Designing a nanobody against a mycobacterial NTF2 family protein

A phenylalanine on one of the target's helices is the landmark of this site, with an alanine and an isoleucine about a turn further along. The target is a nuclear transport factor 2 family protein from Mycobacteroides abscessus, possibly just one domain of it, and the binder is a nanobody of 123 residues. All structures and binding effects described here are computed estimates, and only experiments could confirm them.

Target sequence: MAALVPPLLASCAPRLSPEEEVRRDFDKRVEAYNAGDLARYNSFLCPSFISAINNSGLNTEPEKNLKDGLAAKGKLVVAGFDQVNISGDTATANVLLEYEKISTDVSYHPVMMTFKRANGTWKQCQI

Starting nanobody: QVQLQESGGGLVQAGGSLRVSCAASGRLTSSYVMAWFRQAPGKEREFLAAMNWDGTTKYGDSVRGRFTISRDYAKNSVDLQLDGLRPEDTAVYYCAAIRREERGGPGFFRIYWGQGTQVTVSS

Predicted starting complex, target first:
Amino acid sequence: MAALVPPLLASCAPRLSPEEEVRRDFDKRVEAYNAGDLARYNSFLCPSFISAINNSGLNTEPEKNLKDGLAAKGKLVVAGFDQVNISGDTATANVLLEYEKISTDVSYHPVMMTFKRANGTWKQCQI
Amino acid sequence: QVQLQESGGGLVQAGGSLRVSCAASGRLTSSYVMAWFRQAPGKEREFLAAMNWDGTTKYGDSVRGRFTISRDYAKNSVDLQLDGLRPEDTAVYYCAAIRREERGGPGFFRIYWGQGTQVTVSS
């Protein structure tokens, strides 16, 4: 009896396209933020990114800022995620984020983010 | 968009000095922190110095007292003076421009990196 199903359909897990993997990992990062899990949130950032923000003086109270932000602004929502471009282990995506509770006096617009794949995870390395 | 270009790298004898410069091709606003990093082969990028808009500075422990970050308004650049250089300072030196990105959420930042300039310190 010959195999009726191609090997691709018999894989151990569904294979996501690289574009879908980038979105998956970004969604996990947002989930971590919304759960107040700063350590997991940071695990989706490249080491160079983390070093830059931690040494910039701009990230002085991250646990407090996360807690206060959630209380005041509500959860972070991915309102747009498009123009995903993959080049090997590098990706870019046009991302729009909004806050659940805020009718904003801050201009919301998409931000092009750059990601690099490391150890099976797409991590943000720069804008 | 901000684009950064480093210059001023080269070969220098131990104990010598170099000045590396970071020129911006876009407008840097008051919200940016300018920083210098370096990366030796096989190592992670190491923080060296940062300067925020108001001129406040921060230095990495390994270079405190030897390196000085400054702004050169005439050249529209942020410079790093490298004094007392040692062979272990050999690396590619990178400039970064860092700011908060409120549109990307409270924990989001925007970072632009330059291409790097090689500094080689011989014994």

Numbering runs sequentially along each chain and follows no antibody scheme. At the start, binder F109 and I111 in CDR3 rest on that phenylalanine, target F49. Binder F108 lies against target Y41, L76 and L97, while the framework's F37, F47 and W113 line up along the helix bearing F49. Each trial alters the binder and is compared with the incumbent, the best design so far.

Trial 1. The changes are Y32H/E101G/E102D. Binder Y32 in CDR1 has no stable contact with the target, and in CDR3, E101 grazes target V111 and E102 grazes target K73. The modelled interface improves, and this design becomes the incumbent. None of the new residues holds a steady contact. Elsewhere, binder R103 leaves target S107, binder I111 forms a backbone-to-backbone hydrogen bond with target I127, binder Y112 settles against I127, and binder W113 hydrogen-bonds to the backbone of target C125. The effect seems indirect, perhaps through a better-seated CDR3, and no single change can be credited.

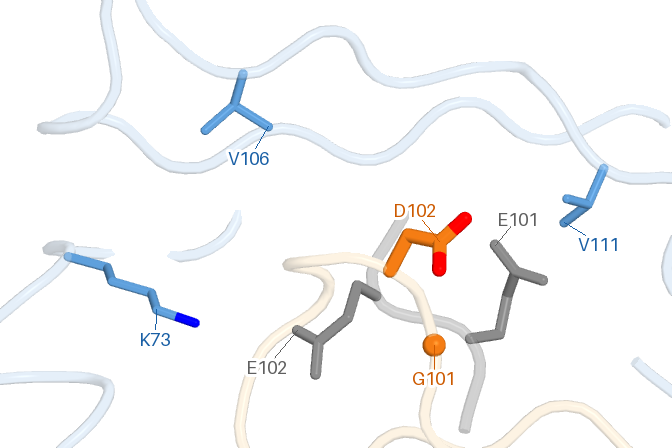
E102D and E101G near target K73, V106 and V111, with old side chains in gray, new ones in orange and target residues in blue. Dashes in these pictures mark polar contacts in a single prediction; only those that persist from model to model count as bonds in the text.

Trial 2. Next comes D102E/P106S/I111R, all in CDR3. Binder D102 has no steady partner, P106 now lies against target N65 and L66, and I111 covers target F49, A52 and I53 while pairing with the backbone of I127. The variant ranks far lower, and no reliable binding mode emerges. A charged arginine on a nonpolar patch is a plausible cause, though losing the proline's stiffness could also matter.

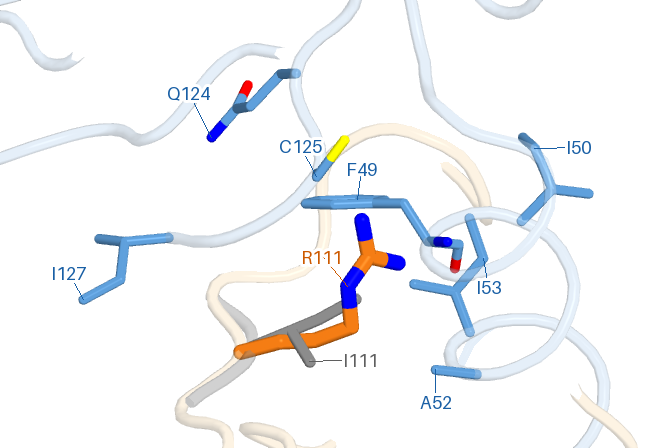
I111R among target F49, A52, I53 and I127, with the variant overlaid on the earlier design's pose.

Trial 3. F109P replaces a binder ring that sits against target F49, I53, L58 and N59. The change is predicted to be strongly deleterious, leaving the nanobody without a dependable placement. Proline offers much less nonpolar surface than phenylalanine and also constrains the backbone, and either could explain the loss.

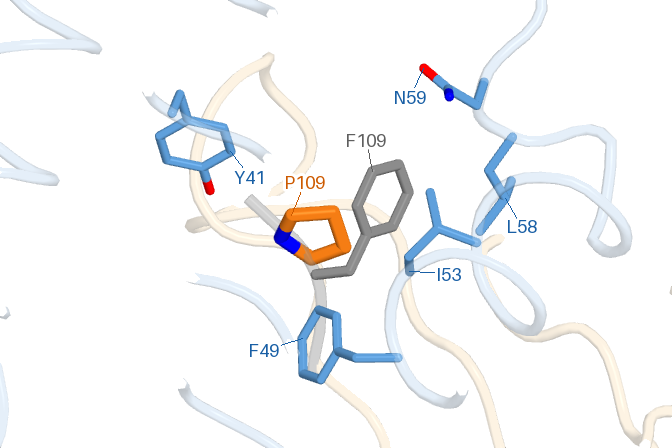
F109P with target Y41, F49, I53, L58 and N59.

Trial 4. In R99E/G107W/I111M, binder R99 only brushes target L58, the backbone of G107 hydrogen-bonds to target Y41, and I111 occupies its patch on target F49, A52 and I53. This design comes out behind in the prediction. Neither E99 nor W107 finds a steady partner. M111 keeps F49, A52 and the backbone bond to I127 but loses I53. Binder R100 also gives up its hydrogen bond to the backbone of target L58, although binder K58 gains packing against target N55. The lost contacts probably outweigh that gain, but the blame cannot be divided among the changes.

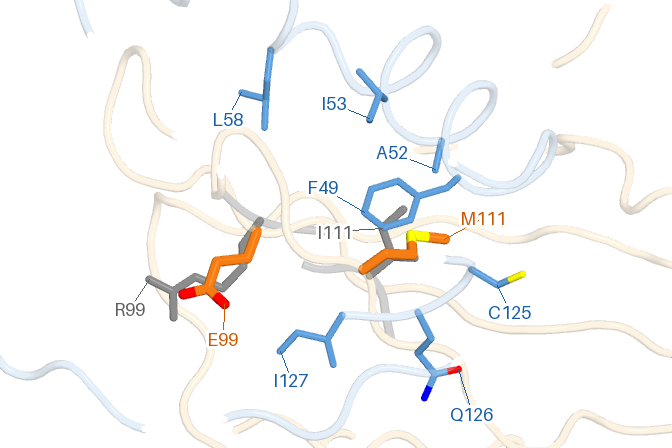
I111M and R99E with target F49, A52, I53, L58 and I127.

Trial 5. R103M alters a CDR3 arginine that leans on target V106 and Y108. It is predicted to be roughly neutral, so the incumbent stays. The methionine keeps Y108 and trades V106 for target L97 and Y99. Both side chains are long and flexible, which suggests that in this design the position supplies adaptable packing and its charge matters little.

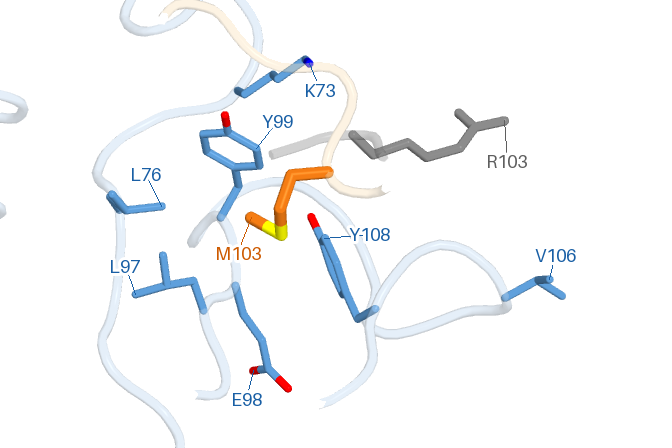
R103M with target L97, Y99, V106 and Y108.

Trial 6. F109D/R110Y/I111K rewrites a consecutive stretch of CDR3. Binder F109 and I111 share target F49 and I53, and R110 between them makes only glancing contact with target V111 and I127. The modelled interface deteriorates sharply, with no trustworthy pose remaining. Aspartate and lysine would have to shed water to lie on this hydrophobic surface, a likely penalty. The tyrosine's own effect cannot be read here.

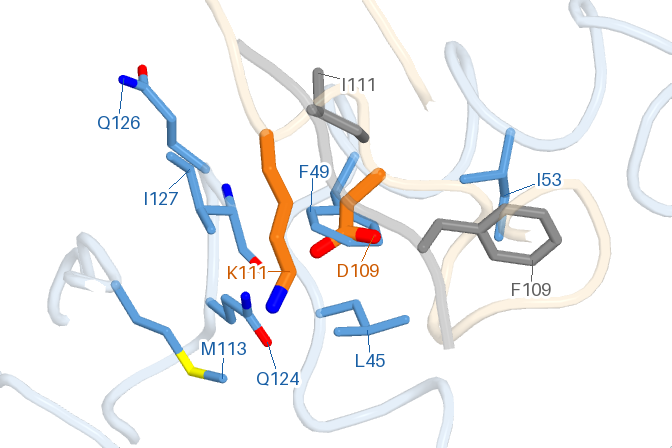
I111K and F109D near target F49, I53, Q126 and I127, with the variant overlaid on the earlier design's pose.

Trial 7. I111M is now tested alone, replacing the isoleucine that contacts target F49, A52 and I53. It ranks far lower, and the complex can no longer be modelled with confidence. Methionine is nonpolar too, so hydrophobicity alone appears insufficient. The branched, less flexible isoleucine may fit the patch better and favor the extended backbone that pairs with target I127. The contacts do not explain why the same change retains a pose alongside its companions in trial 4.

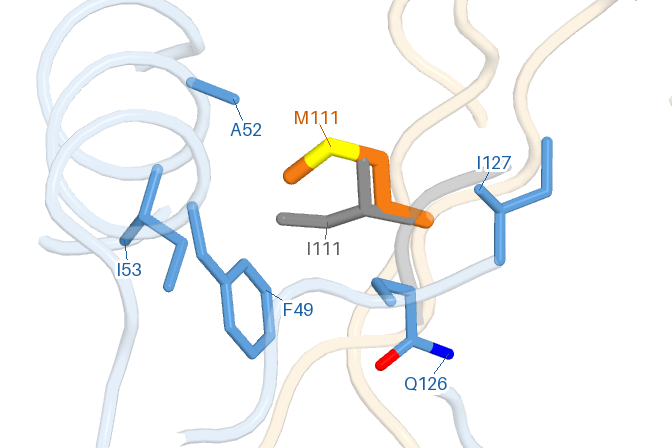
I111M with target F49, A52, I53, Q126 and I127.

Trial 8. I111Q puts an uncharged amide in place of the same isoleucine, beside target F49, A52 and I53. The design falls far behind in the prediction and has no convincing pose. Glutamine is unbranched near the backbone, like methionine, and polar as well, so it probably offers neither the shape nor the chemistry this patch prefers.

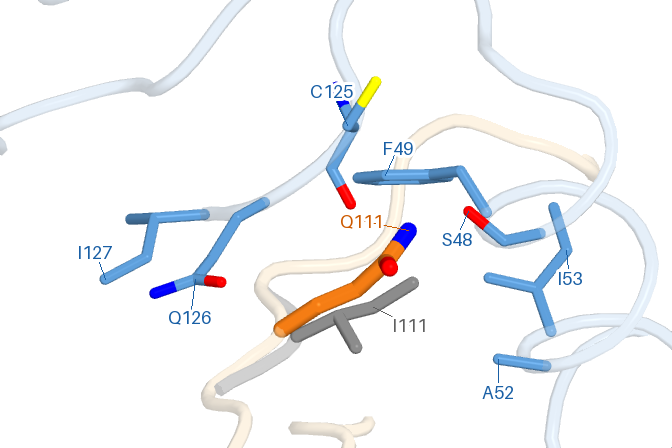
I111Q beside target F49, A52, I53 and I127, with the variant overlaid on the earlier design's pose.

Trial 9. The changes are R100P/R103G/F109Q. Binder R100 hydrogen-bonds to the backbone of target L58, R103 rests on target V106 and Y108, and F109 lies against target F49, I53, L58 and N59. Together the changes are predicted to be strongly deleterious, and the binding mode becomes uncertain. Proline cannot donate the arginine's hydrogen bond, glycine has no side chain to pack, and glutamine is a polar substitute for the ring. Any of these could contribute.

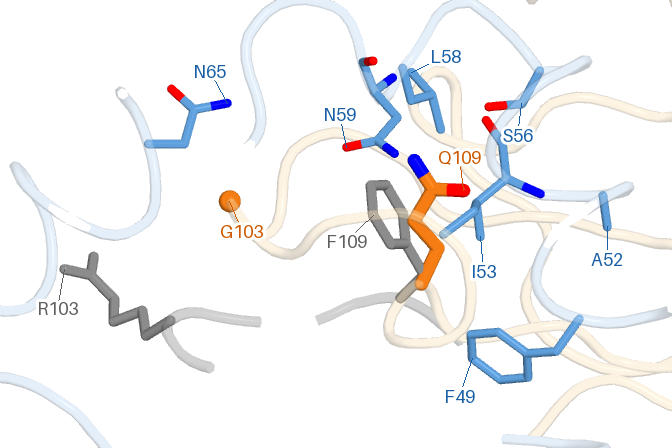
R103G and F109Q with target F49, I53, L58 and N59, with the variant overlaid on the earlier design's pose.

Trial 10. F109V exchanges the ring on target F49, I53, L58 and N59 for a small, branched hydrophobic side chain. The modelled interface deteriorates severely, and again no reliable pose is found. Valine lacks proline's backbone restriction yet fares similarly, which points to the missing ring as the shared problem. The position seems to need enough nonpolar bulk to span the target's helix and the following loop.

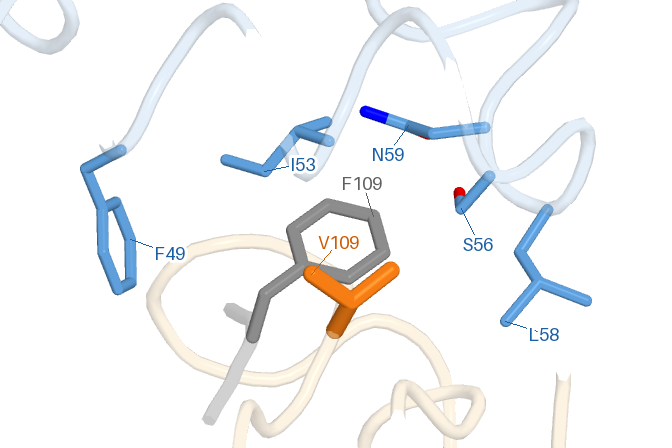
F109V with target F49, I53, S56, L58 and N59.

Trial 11. G101S/D102R/G105F alters the middle of CDR3. Binder G101 and D102 have no lasting contacts, while the backbone of G105 hydrogen-bonds to target Y99. The design comes out ahead in the prediction and takes over as the incumbent. S101 and R102 have no steady partners, but F105 lies against target V111. Binder P106 gains target E98, Y99 and Y108, while binder R103 loses target Y108 and binder G107 loses its bond to target Y41. The loop appears to resettle against the target's strands, which may account for the gain, though no change is isolated.

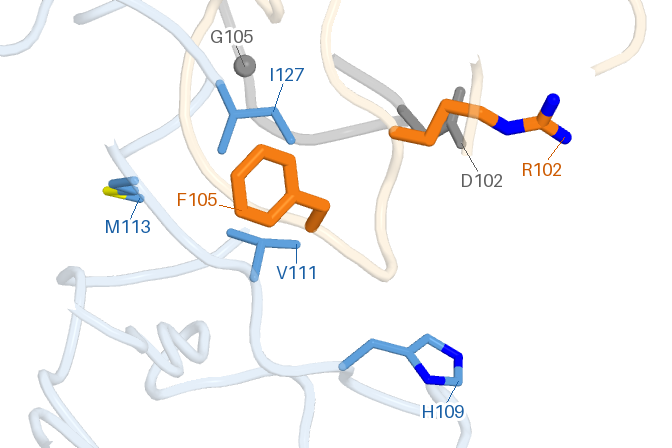
G105F and D102R with target H109, V111, M113 and I127, with the old binder overlaid on the new pose.

Trial 12. R102D restores aspartate at a binder position where arginine makes no stable contact. It ranks higher and becomes the new incumbent. D102 lightly touches target K73 and Y99. Binder F108 gains target P62 and binder F109 gains packing on target F49, while binder R103 leaves target V106 and binder F105 leaves target V111. A negative charge may suit the neighborhood of K73 better than a positive one, but the contact is faint, and the loop's readjustment may matter as much. This design differs from that of trial 1 only by G101S/G105F, so that pair is predicted to help even without the F105 contact on V111.

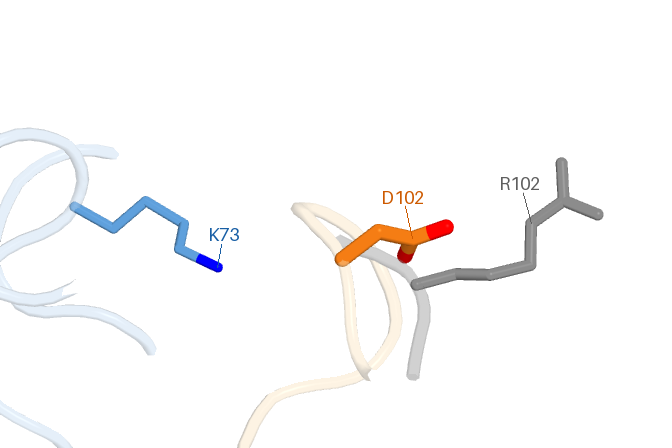
R102D beside target K73.

Trial 13. I98H/R100Y/R110Y introduces aromatic side chains along CDR3. Binder I98 sits on target A52, I53 and S56, R100 hydrogen-bonds to the backbone of target L58, and R110 rests on target I127. The variant ranks far lower, with no credible placement on the target. Histidine may be too polar for the isoleucine's spot, and tyrosine may not reproduce the bond from R100, but the individual effects remain unresolved.

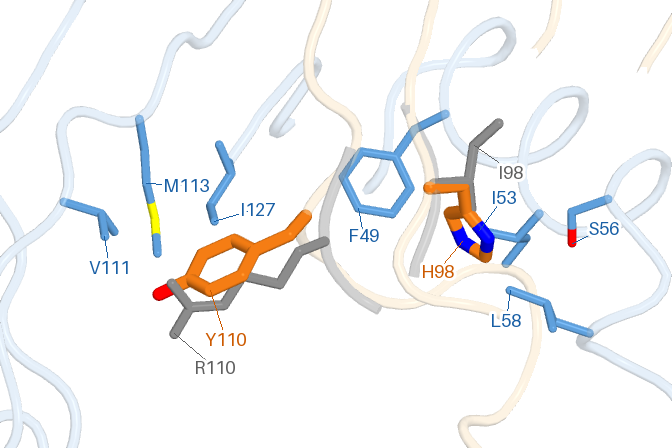
R110Y and I98H with target I53, S56, L58 and I127, with the variant overlaid on the earlier design's pose.

Trial 14. In G104P/P106K/I111A, binder G104 skims target V106 and Y108, P106 nestles against target L97, E98, Y99 and Y108, and I111 covers target F49, A52 and I53. The modelled interface deteriorates greatly, although a pose survives. P104 lies on target L76 and L97 and forms a backbone hydrogen bond to target Y99, and binder F105 gains target Y33 and Y99. However, K106 reaches only target N65, and A111 keeps only target F49, losing the backbone bond to I127. Binder R103 loses its packing on target I102 and its salt bridge with target D105, and binder G107 loses its backbone bond to target Y99. The new contacts apparently cannot make up for the displaced loop and the smaller side chain at position 111.

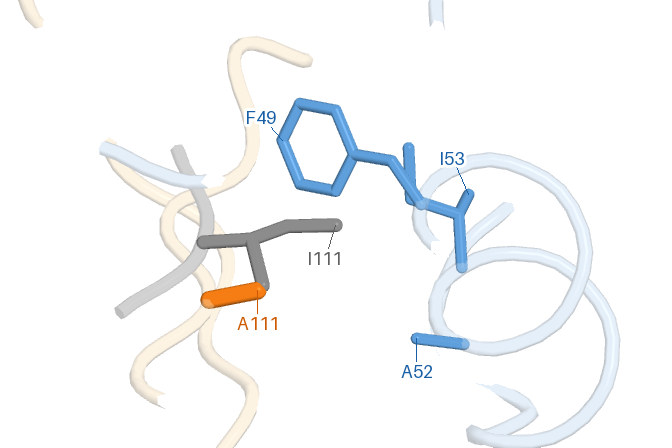
I111A with target F49, A52 and I53.

Trial 15. K58E reverses the charge of a CDR2 lysine that hydrogen-bonds to target N55. The change is predicted to be strongly deleterious, and no well-defined complex results. Lysine donates hydrogen bonds whereas glutamate normally only accepts them, so the link to N55 may be lost. That contact alone does not readily explain so large an effect.

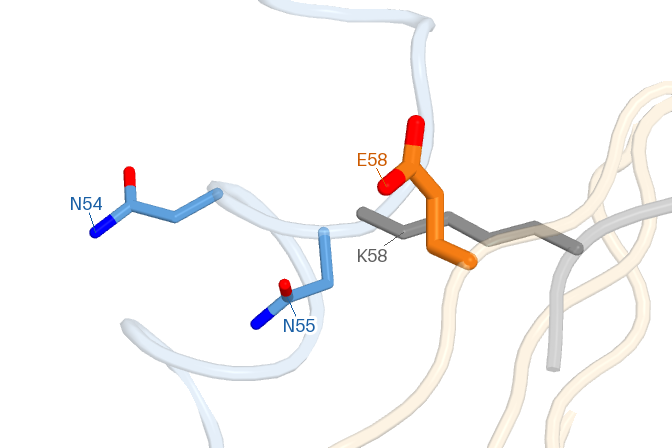
K58E with target N54 and N55.

The best design overall is the incumbent from trial 12, which carries Y32H/E101S/E102D/G105F relative to the start. It ranks far higher than the starting nanobody, and its interface is predicted with confidence.

Final nanobody: QVQLQESGGGLVQAGGSLRVSCAASGRLTSSHVMAWFRQAPGKEREFLAAMNWDGTTKYGDSVRGRFTISRDYAKNSVDLQLDGLRPEDTAVYYCAAIRRSDRGFPGFFRIYWGQGTQVTVSS

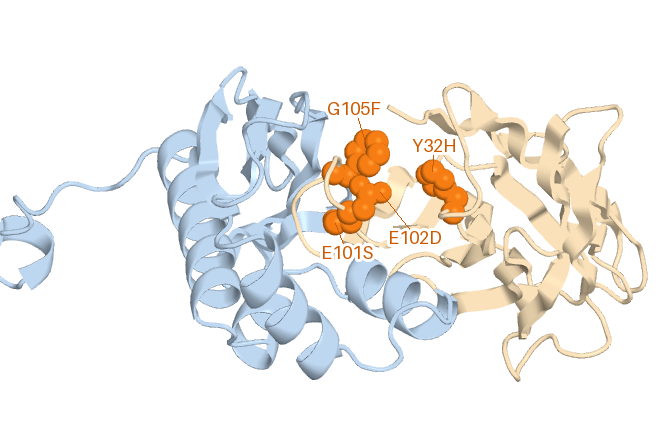
The whole final complex, with the target in pale blue, the binder in pale orange and side chains that differ from the start as orange spheres.

The predictions favor, above all, well-fitted hydrophobic cover for target F49, A52, I53 and L58. That means a large aromatic ring at binder position 109 and isoleucine at 111, whose backbone pairs with target I127. They also favor lysine at binder position 58, facing target N55. Binder I98 on the helix, R100 at the backbone of target L58 and P106 against the strands look worth keeping, though each is changed only in combination. Binder F108, against target Y33, L38, Y41, P62, N65 and L66, and binder W113, against target S48, C125 and Q126, contribute to the modelled interface but are never tested.

The room for predicted improvement lies mainly in the middle of CDR3, at positions with little direct contact. There the models prefer serine at 101 together with phenylalanine at 105, and aspartate over arginine at 102, while methionine is tolerated at 103 in an earlier design. They disfavor small, polar or charged residues at 109 and 111, even nonpolar stand-ins such as valine at 109 or methionine at 111, and glutamate at binder position 58.